User: Here are a target, a Rap1a immunity protein domain-containing protein from Novosphingobium, and a 70-residue minibinder designed against it.

Target: MNRSILGLALLVTATPALAGPGDMSVATFLSKVDGLKTKGMMAMFSGDIKVLKAEGMAAGQAYKQRLAAERAQGRPSSCPPKGSTINSNQLIAHLNTYAPAARPATSMKTAFADYFIKTWPCR

Starting binder: MSKDDEIFEEMEEEAREVMKEFLKLVDEEEKKGKLTPEVYEELVRGLNKQAEDVIKNFFDKMLKNFMNED

A model of the two together, with the target as the first chain:
Amino acid sequence: MNRSILGLALLVTATPALAGPGDMSVATFLSKVDGLKTKGMMAMFSGDIKVLKAEGMAAGQAYKQRLAAERAQGRPSSCPPKGSTINSNQLIAHLNTYAPAARPATSMKTAFADYFIKTWPCR
Amino acid sequence: MSKDDEIFEEMEEEAREVMKEFLKLVDEEEKKGKLTPEVYEELVRGLNKQAEDVIKNFFDKMLKNFMNED
Repeated sequence: MNRSILGLALLVTATPALAGPGDMSVATFLSKVDGLKTKGMMAMFSGDIKVLKAEGMAAGQAYKQRLAAERAQGRPSSCPPKGSTINSNQLIAHLNTYAPAARPATSMKTAFADYFIKTWPCR
Repeated sequence: MSKDDEIFEEMEEEAREVMKEFLKLVDEEEKKGKLTPEVYEELVRGLNKQAEDVIKNFFDKMLKNFMNED
């Protein structure tokens, strides 16, 4: 009597289309921003507003969580003073500093972290 | 209702008011017999500027709220 043992592979579900909020590339994020600029008045009603909101907020929250963990280890990657601010023009200008060839491989999470580290280095 | 939801609803209300004002201005010029292609284009340029400001102000408020949380 021959035995056959079917190996059970533990599959980590990693679908290419299952990027979460904050994983959008800089290239895609800027493309959607440009898309809003071409819509004129209809931009105010575009579903991309909610998409860009969700991506930006998720990217920012990911860095806040990272920074909190780094502070607990005594090695913060950035030191923003209380009352520090960022506006949409500053965020977009930062995203545009990435070379066009680098933008598809740079996530919004990475870009947010880069902005904080560049803007508010620790002493 | 979250602060983020309040800011978004405020933007939606502003968008409706911007459209209402535009439609009122177009109707007023049409009733005066002054709605030329040039006047209409100027009204549309004003509307597009207001739309840009509404969206920019929305994202600026979202980012400000994000920086103030925690």

Where do they meet?

Model: The binder's first helix and the early part of its second surround target M41, M44, F45 and I49. The second continues past target K53 and M57 to the T85–N87 loop, S88, F112 and F116. All structures and binding effects here come from computation, not experiment.

User: Is a binder with F8→D, K56→Y, L63→Y and F66→V predicted to bind more tightly?

Model: No, predicted binding is essentially unchanged. Binder D8 adds a salt bridge to target K53, and Y56 rests on target S88 and N89. Binder V66 loses target F112 and F116, while Y63 reaches target L91 and F112, perhaps compensating. The starting design stays.

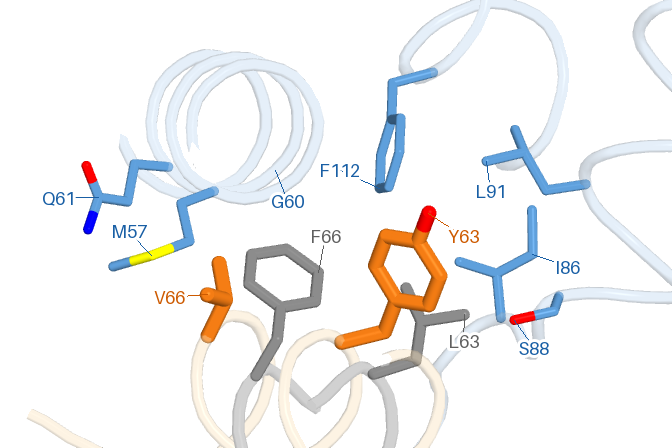
L63→Y and F66→V near target M57, I86, L91 and F112, with old side chains gray, new ones orange and target residues blue. Dashes in these pictures mark polar contacts in a single prediction; only those that persist from model to model count as bonds in the text.

User: With K56→R alone, would the modelled complex be more or less stable?

Model: About equally stable in the model. Lysine and arginine both carry a positive charge and only graze target S88 and N89.

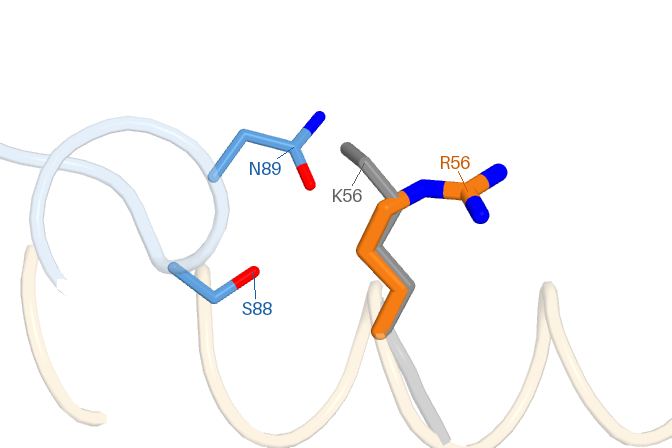
K56→R beside target S88 and N89.

User: Judge the variant with F8→Q, M19→H, L47→I and I55→T: does predicted binding drop?

Model: No, the prediction holds steady. Binder Q8 and T55 make only faint contact, and H19 loses target F45. Binder I47 still meets target M41, now joined by F22, which may offset some lost packing.

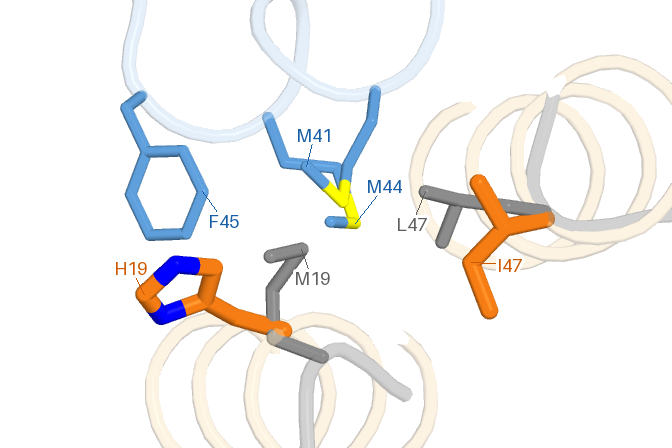
M19→H and L47→I near target M41, M44 and F45.

User: What do E6→K, M11→F, E29→Q and I55→M do to predicted affinity?

Model: Nothing meaningful to the computed affinity. Binder positions 6 and 29 have no lasting target contact before or after. Binder F11 adds target M44 to its contact with I49, and M55 covers the same nonpolar patch as isoleucine.

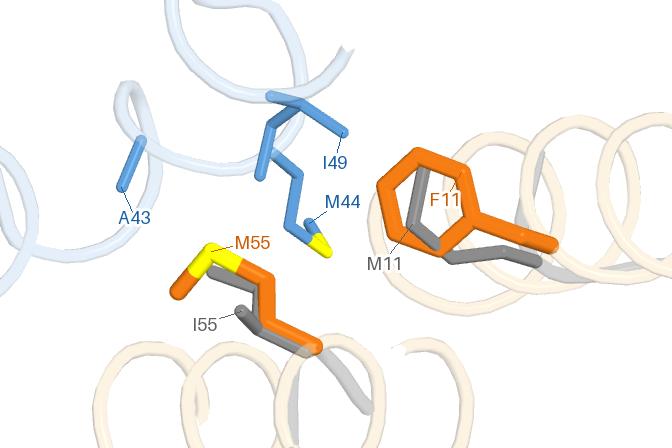
I55→M and M11→F against target A43, M44 and I49.

User: Label M19→Q as a predicted gain, loss or neutral.

Model: Neutral, by the prediction. Like histidine, glutamine keeps target M41 and gives up F45, so that contact seems dispensable.

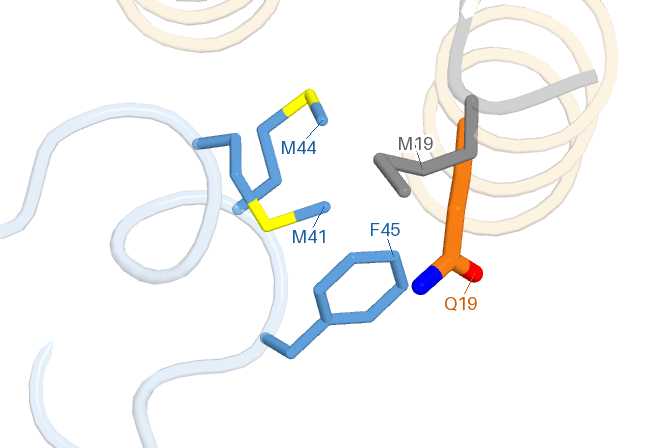
M19→Q near target M41, M44 and F45.

User: Is the I55→R variant expected to bind more tightly?

Model: No, predicted binding is far weaker, and no reliable bound arrangement emerges. The isoleucine lies against target A43, M44 and I49. Variants with threonine or methionine here hold up, so the likely problem is forcing a long, charged side chain into a nonpolar patch.

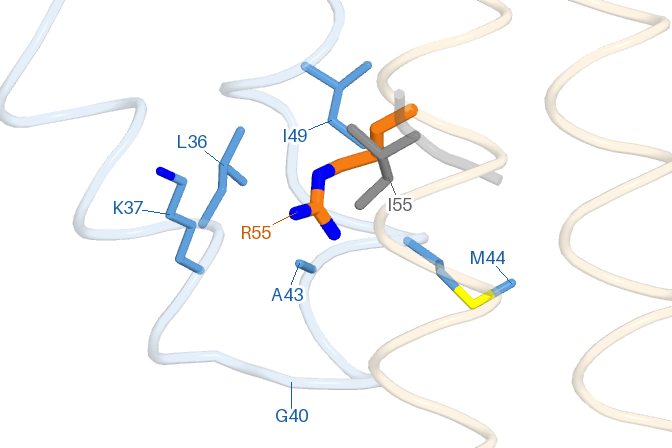
I55→R near target G40, A43, M44 and I49.

User: Would M11→Y make the modelled complex more or less stable?

Model: More stable, as modelled. Methionine touches only target I49, whereas tyrosine also packs against target M44 and hydrogen-bonds to its backbone. The earlier variant containing F11 has similar packing without a gain, which suggests the hydroxyl matters. This becomes the best design so far, and the next mutations build on it.

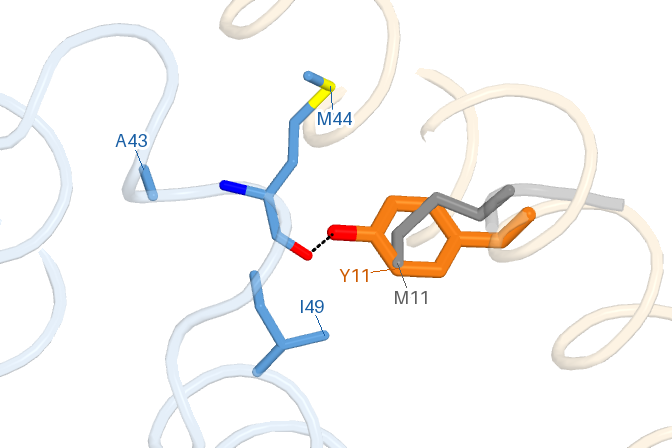
M11→Y beside target A43, M44 and I49.

User: Does predicted binding drop with F66→P?

Model: Yes, the prediction drops sharply. Proline keeps target M57, G60 and Q61 but loses F112, F116 and the contacts with K64, including a backbone hydrogen bond. Neighboring binder M67 also sheds contacts. The valine variant loses both aromatic partners without such a penalty, so proline probably does harm by distorting the helix end.

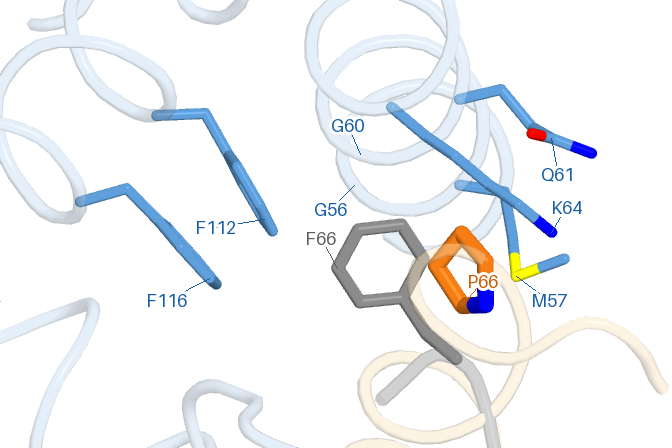
F66→P near target M57, Q61, K64, F112 and F116.

User: How do A15→E, A51→P, K56→Y and L63→I affect computed affinity?

Model: They lower it greatly, and the model cannot place the binder with confidence. Binder A15 and A51 normally sit against target M44, so a charge at the first and a helix-breaking proline at the second are plausible causes. The changes at binder 56 and 63, by target S88, cannot be separated from them.

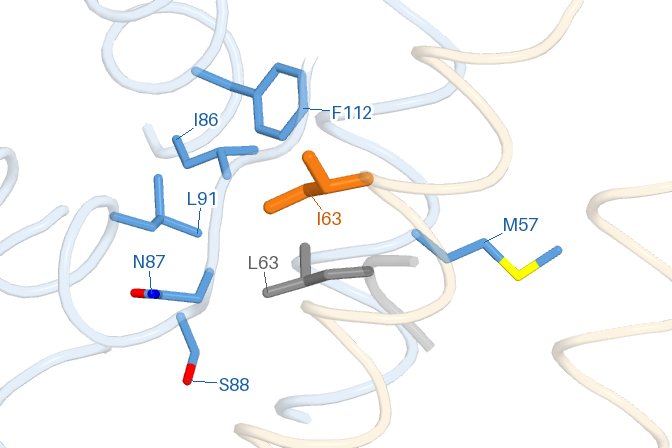
L63→I near target I86, N87 and S88.

User: Is M67→Q a predicted gain, loss or neutral?

Model: A large predicted loss. Methionine packs against target S84, T85, I86, F116 and W120. Glutamine hydrogen-bonds to the backbone of target T85 and I86 but loses the aromatic partners, and binder F66 also loses target F116. The new polar bonds apparently cannot replace that hydrophobic packing.

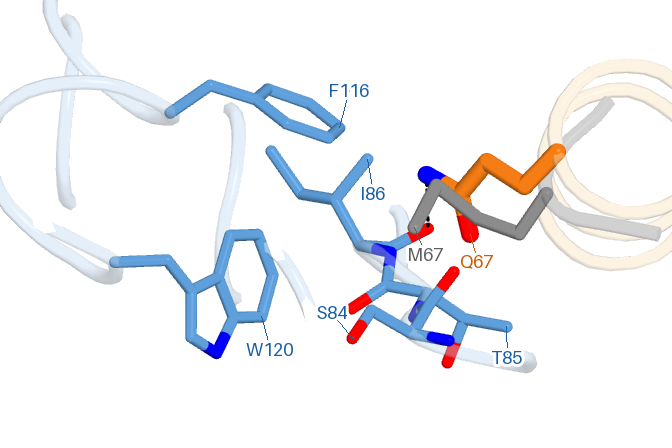
M67→Q near target T85, I86, F116 and W120.

User: Does M62→Q tighten predicted binding over the best design so far?

Model: No, it is predicted to stay about the same. Glutamine keeps target K53 and loses M57, so this methionine seems much easier to replace than binder M67. The mutation is not kept here.

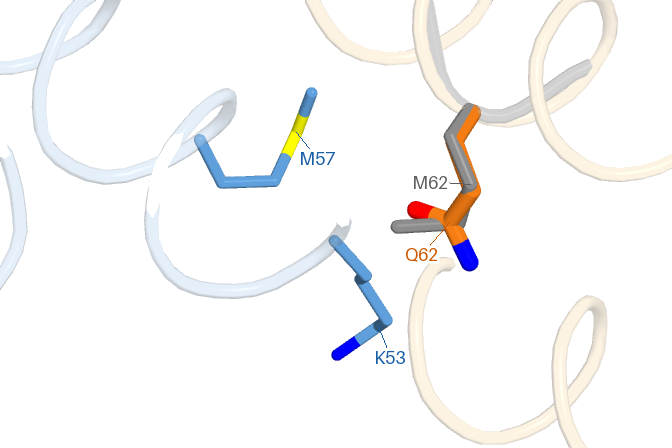
M62→Q beside target K53 and M57.

User: With L47→H, K56→Q, D60→P and M62→F, would the modelled complex be more or less stable?

Model: Far less stable in the model, with no trustworthy placement of the binder. Binder D60 normally hydrogen-bonds to target S88, and proline there would remove its carboxylate and strain the helix. That is a reasonable suspect, though histidine against target M41 or the other two mutations may contribute.

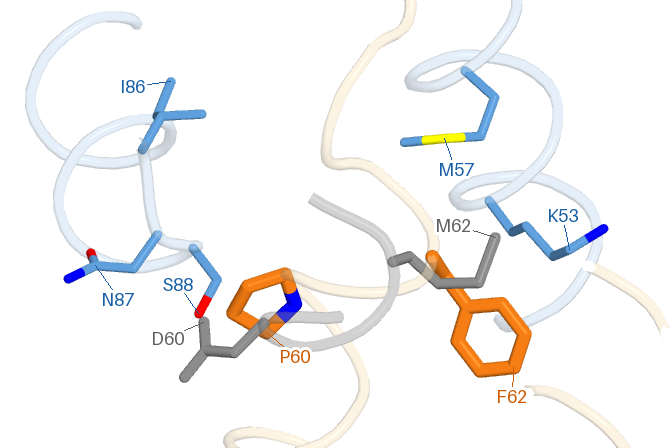
M62→F and D60→P, overlaid on the earlier design's pose, near target K53, M57 and S88.

User: Judge D4→S, L47→V, M62→Q and F66→M together: does predicted binding drop?

Model: No, the prediction climbs. Binder S4 hydrogen-bonds to target K53, which aspartate only brushes. Binder V47 keeps target M41, and F22 now reaches it too. Binder Q62 touches target K53 and M57, while M66 retains most of phenylalanine's contacts, though not target F116. M62→Q alone is neutral, and none of the others is isolated, so the credit belongs to the set. All four carry forward with Y11 as the best design so far.

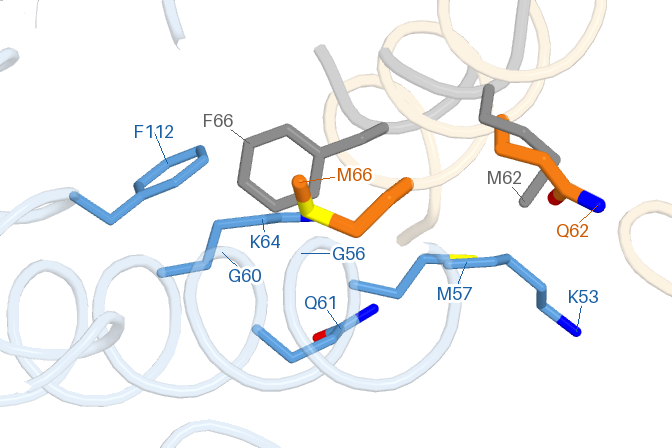
F66→M and M62→Q near target K53, M57, Q61, K64 and F112.

User: What does N65→L do to predicted affinity?

Model: Predicted affinity holds steady. Asparagine has no persistent contact and leucine only skims target M57, probably burying too little surface to matter. Binder E69 loses its hydrogen bond to target Q61 without evident cost.

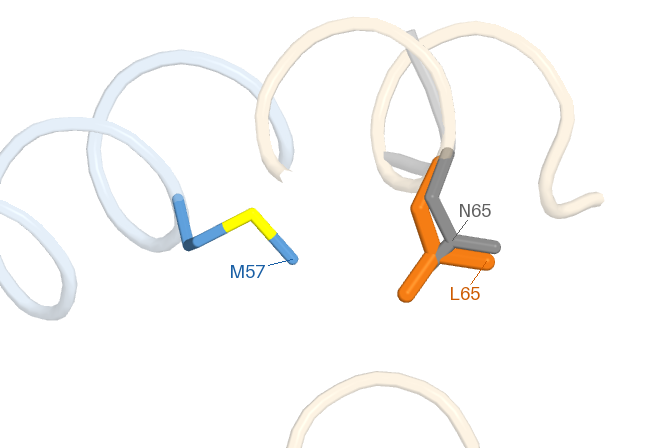
N65→L beside target M57.

User: Label Y11→L as a predicted gain, loss or neutral.

Model: A predicted loss. Leucine keeps target I49 but loses both the packing and the hydrogen bond to target M44. It resembles the original methionine, which supports the idea that reaching target M44 underlies tyrosine's advantage.

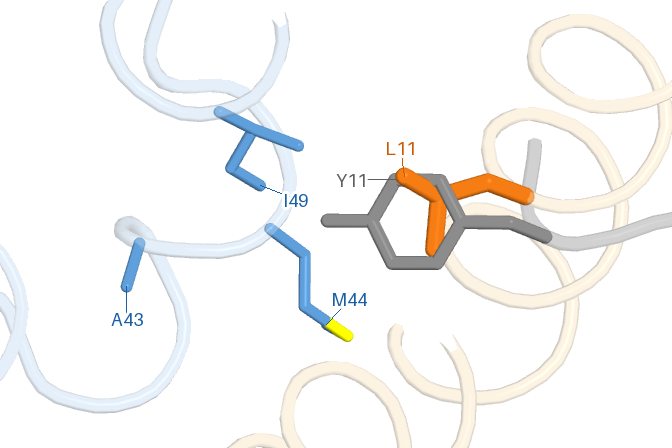
Y11→L near target A43, M44 and I49.

User: Is the F8→W variant expected to bind more tightly?

Model: No, expected binding is essentially unchanged. Tryptophan keeps target K50 and adds I49. Variants with aspartate or glutamine here also come out level, so this binder position appears permissive.

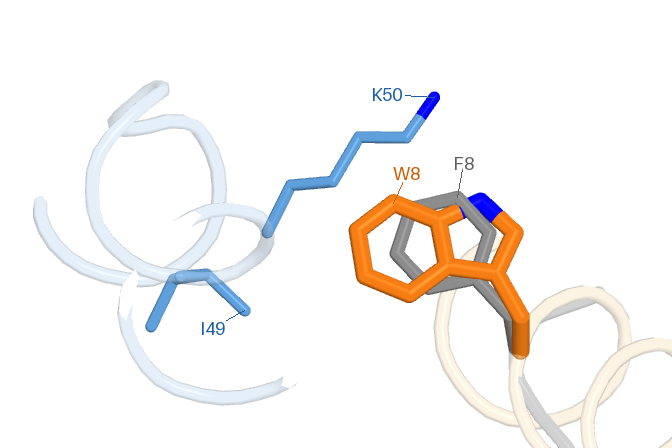
F8→W beside target I49 and K50.

User: Would Y11→F, K56→H, D60→T and Q62→W leave the modelled complex more or less stable?

Model: Much less stable, as modelled. Binder F11 keeps its packing but cannot hydrogen-bond to target M44, and binder S4 loses its bond to target K53. Yet H56 and T60 both hydrogen-bond to target S88, and W62 keeps glutamine's partners. The missing hydroxyl may contribute, but the contacts do not fully explain so large a decline.

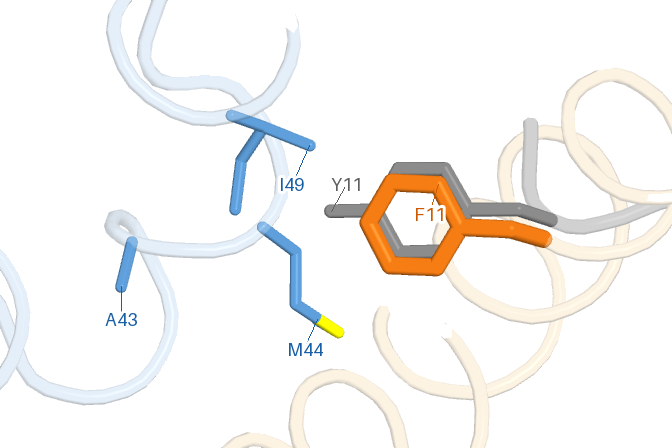
Y11→F near target A43, M44 and I49.

User: Does predicted binding drop with Y11→M, A15→G, V47→L and Q62→M?

Model: Yes, the prediction drops steeply. Three mutations restore starting residues, and binder M11 lacks the hydrogen bond to target M44. Binder G15 loses alanine's packing on target M44 and F45, while binder V18, M19 and F22 each lose a contact. Glycine may leave a gap and loosen the first helix, though its share is not isolated.

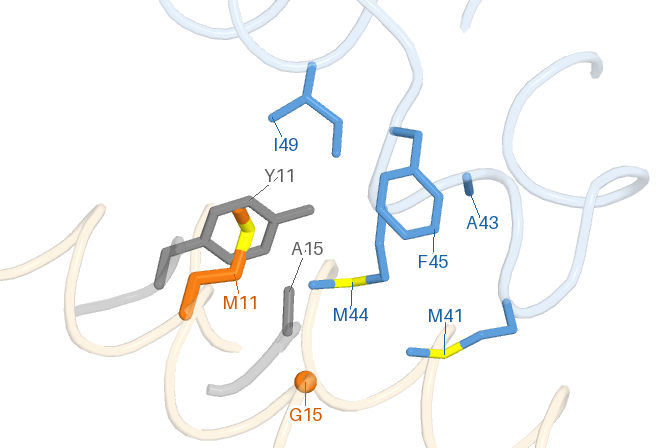
Y11→M and A15→G near target M41, M44, F45 and I49.

User: What does L63→F do to predicted affinity?

Model: Nothing meaningful in the prediction. Phenylalanine keeps target I86 and trades N87 and S88 for G56, M57, L91, F112 and a backbone hydrogen bond to T85. Binder F59 loses target I49, and binder E69 its bond to target Q61. The wider reach brings no net benefit, so leucine stays.

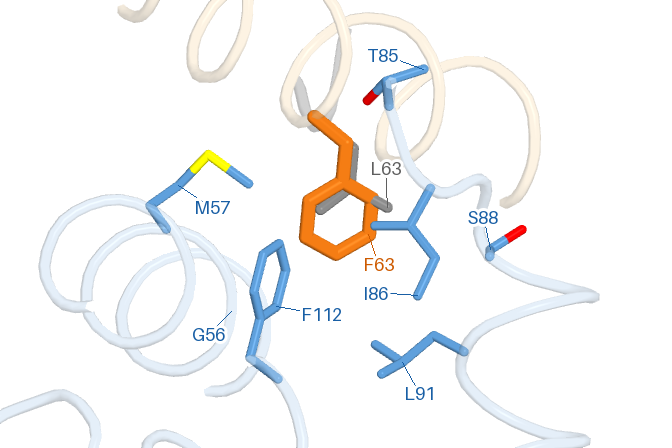
L63→F near target M57, T85, I86, L91 and F112.

User: Which design comes out best overall?

Model: The one carrying D4→S, M11→Y, L47→V, M62→Q and F66→M. It is predicted to bind better than the start, with a confidently modelled interface.

Final binder: MSKSDEIFEEYEEEAREVMKEFLKLVDEEEKKGKLTPEVYEELVRGVNKQAEDVIKNFFDKQLKNMMNED

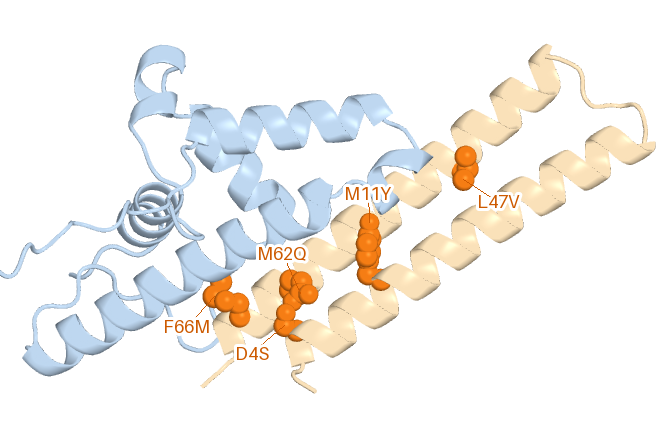
The whole final complex, with the target pale blue, the binder pale orange and side chains that differ from the start as orange spheres.

User: What does this target want from a binder?

Model: The predictions favor hydrophobic cover over target M41, M44, F45 and I49, with tyrosine at binder 11 adding a hydrogen bond to the target M44 backbone. Binder 55 suits an uncharged side chain such as isoleucine. Alanines at binder 15 and 51 fit closely, though the evidence for keeping them comes only from combined mutations. Binder N48, F58, F59 and D60 also line the interface, but none is varied alone.

At the other end, the predictions favor methionine over glutamine at binder 67, against target F116, with nonpolar residues at 63 and 66. Binder 8, 19, 56, 62 and 65 appear more forgiving, and serine at 4 and valine at 47 are supported only as part of a set.

They disfavor arginine at binder 55, giving up tyrosine at 11, and proline in the second helix, most clearly at 66. Extra contacts alone often leave predicted binding unchanged.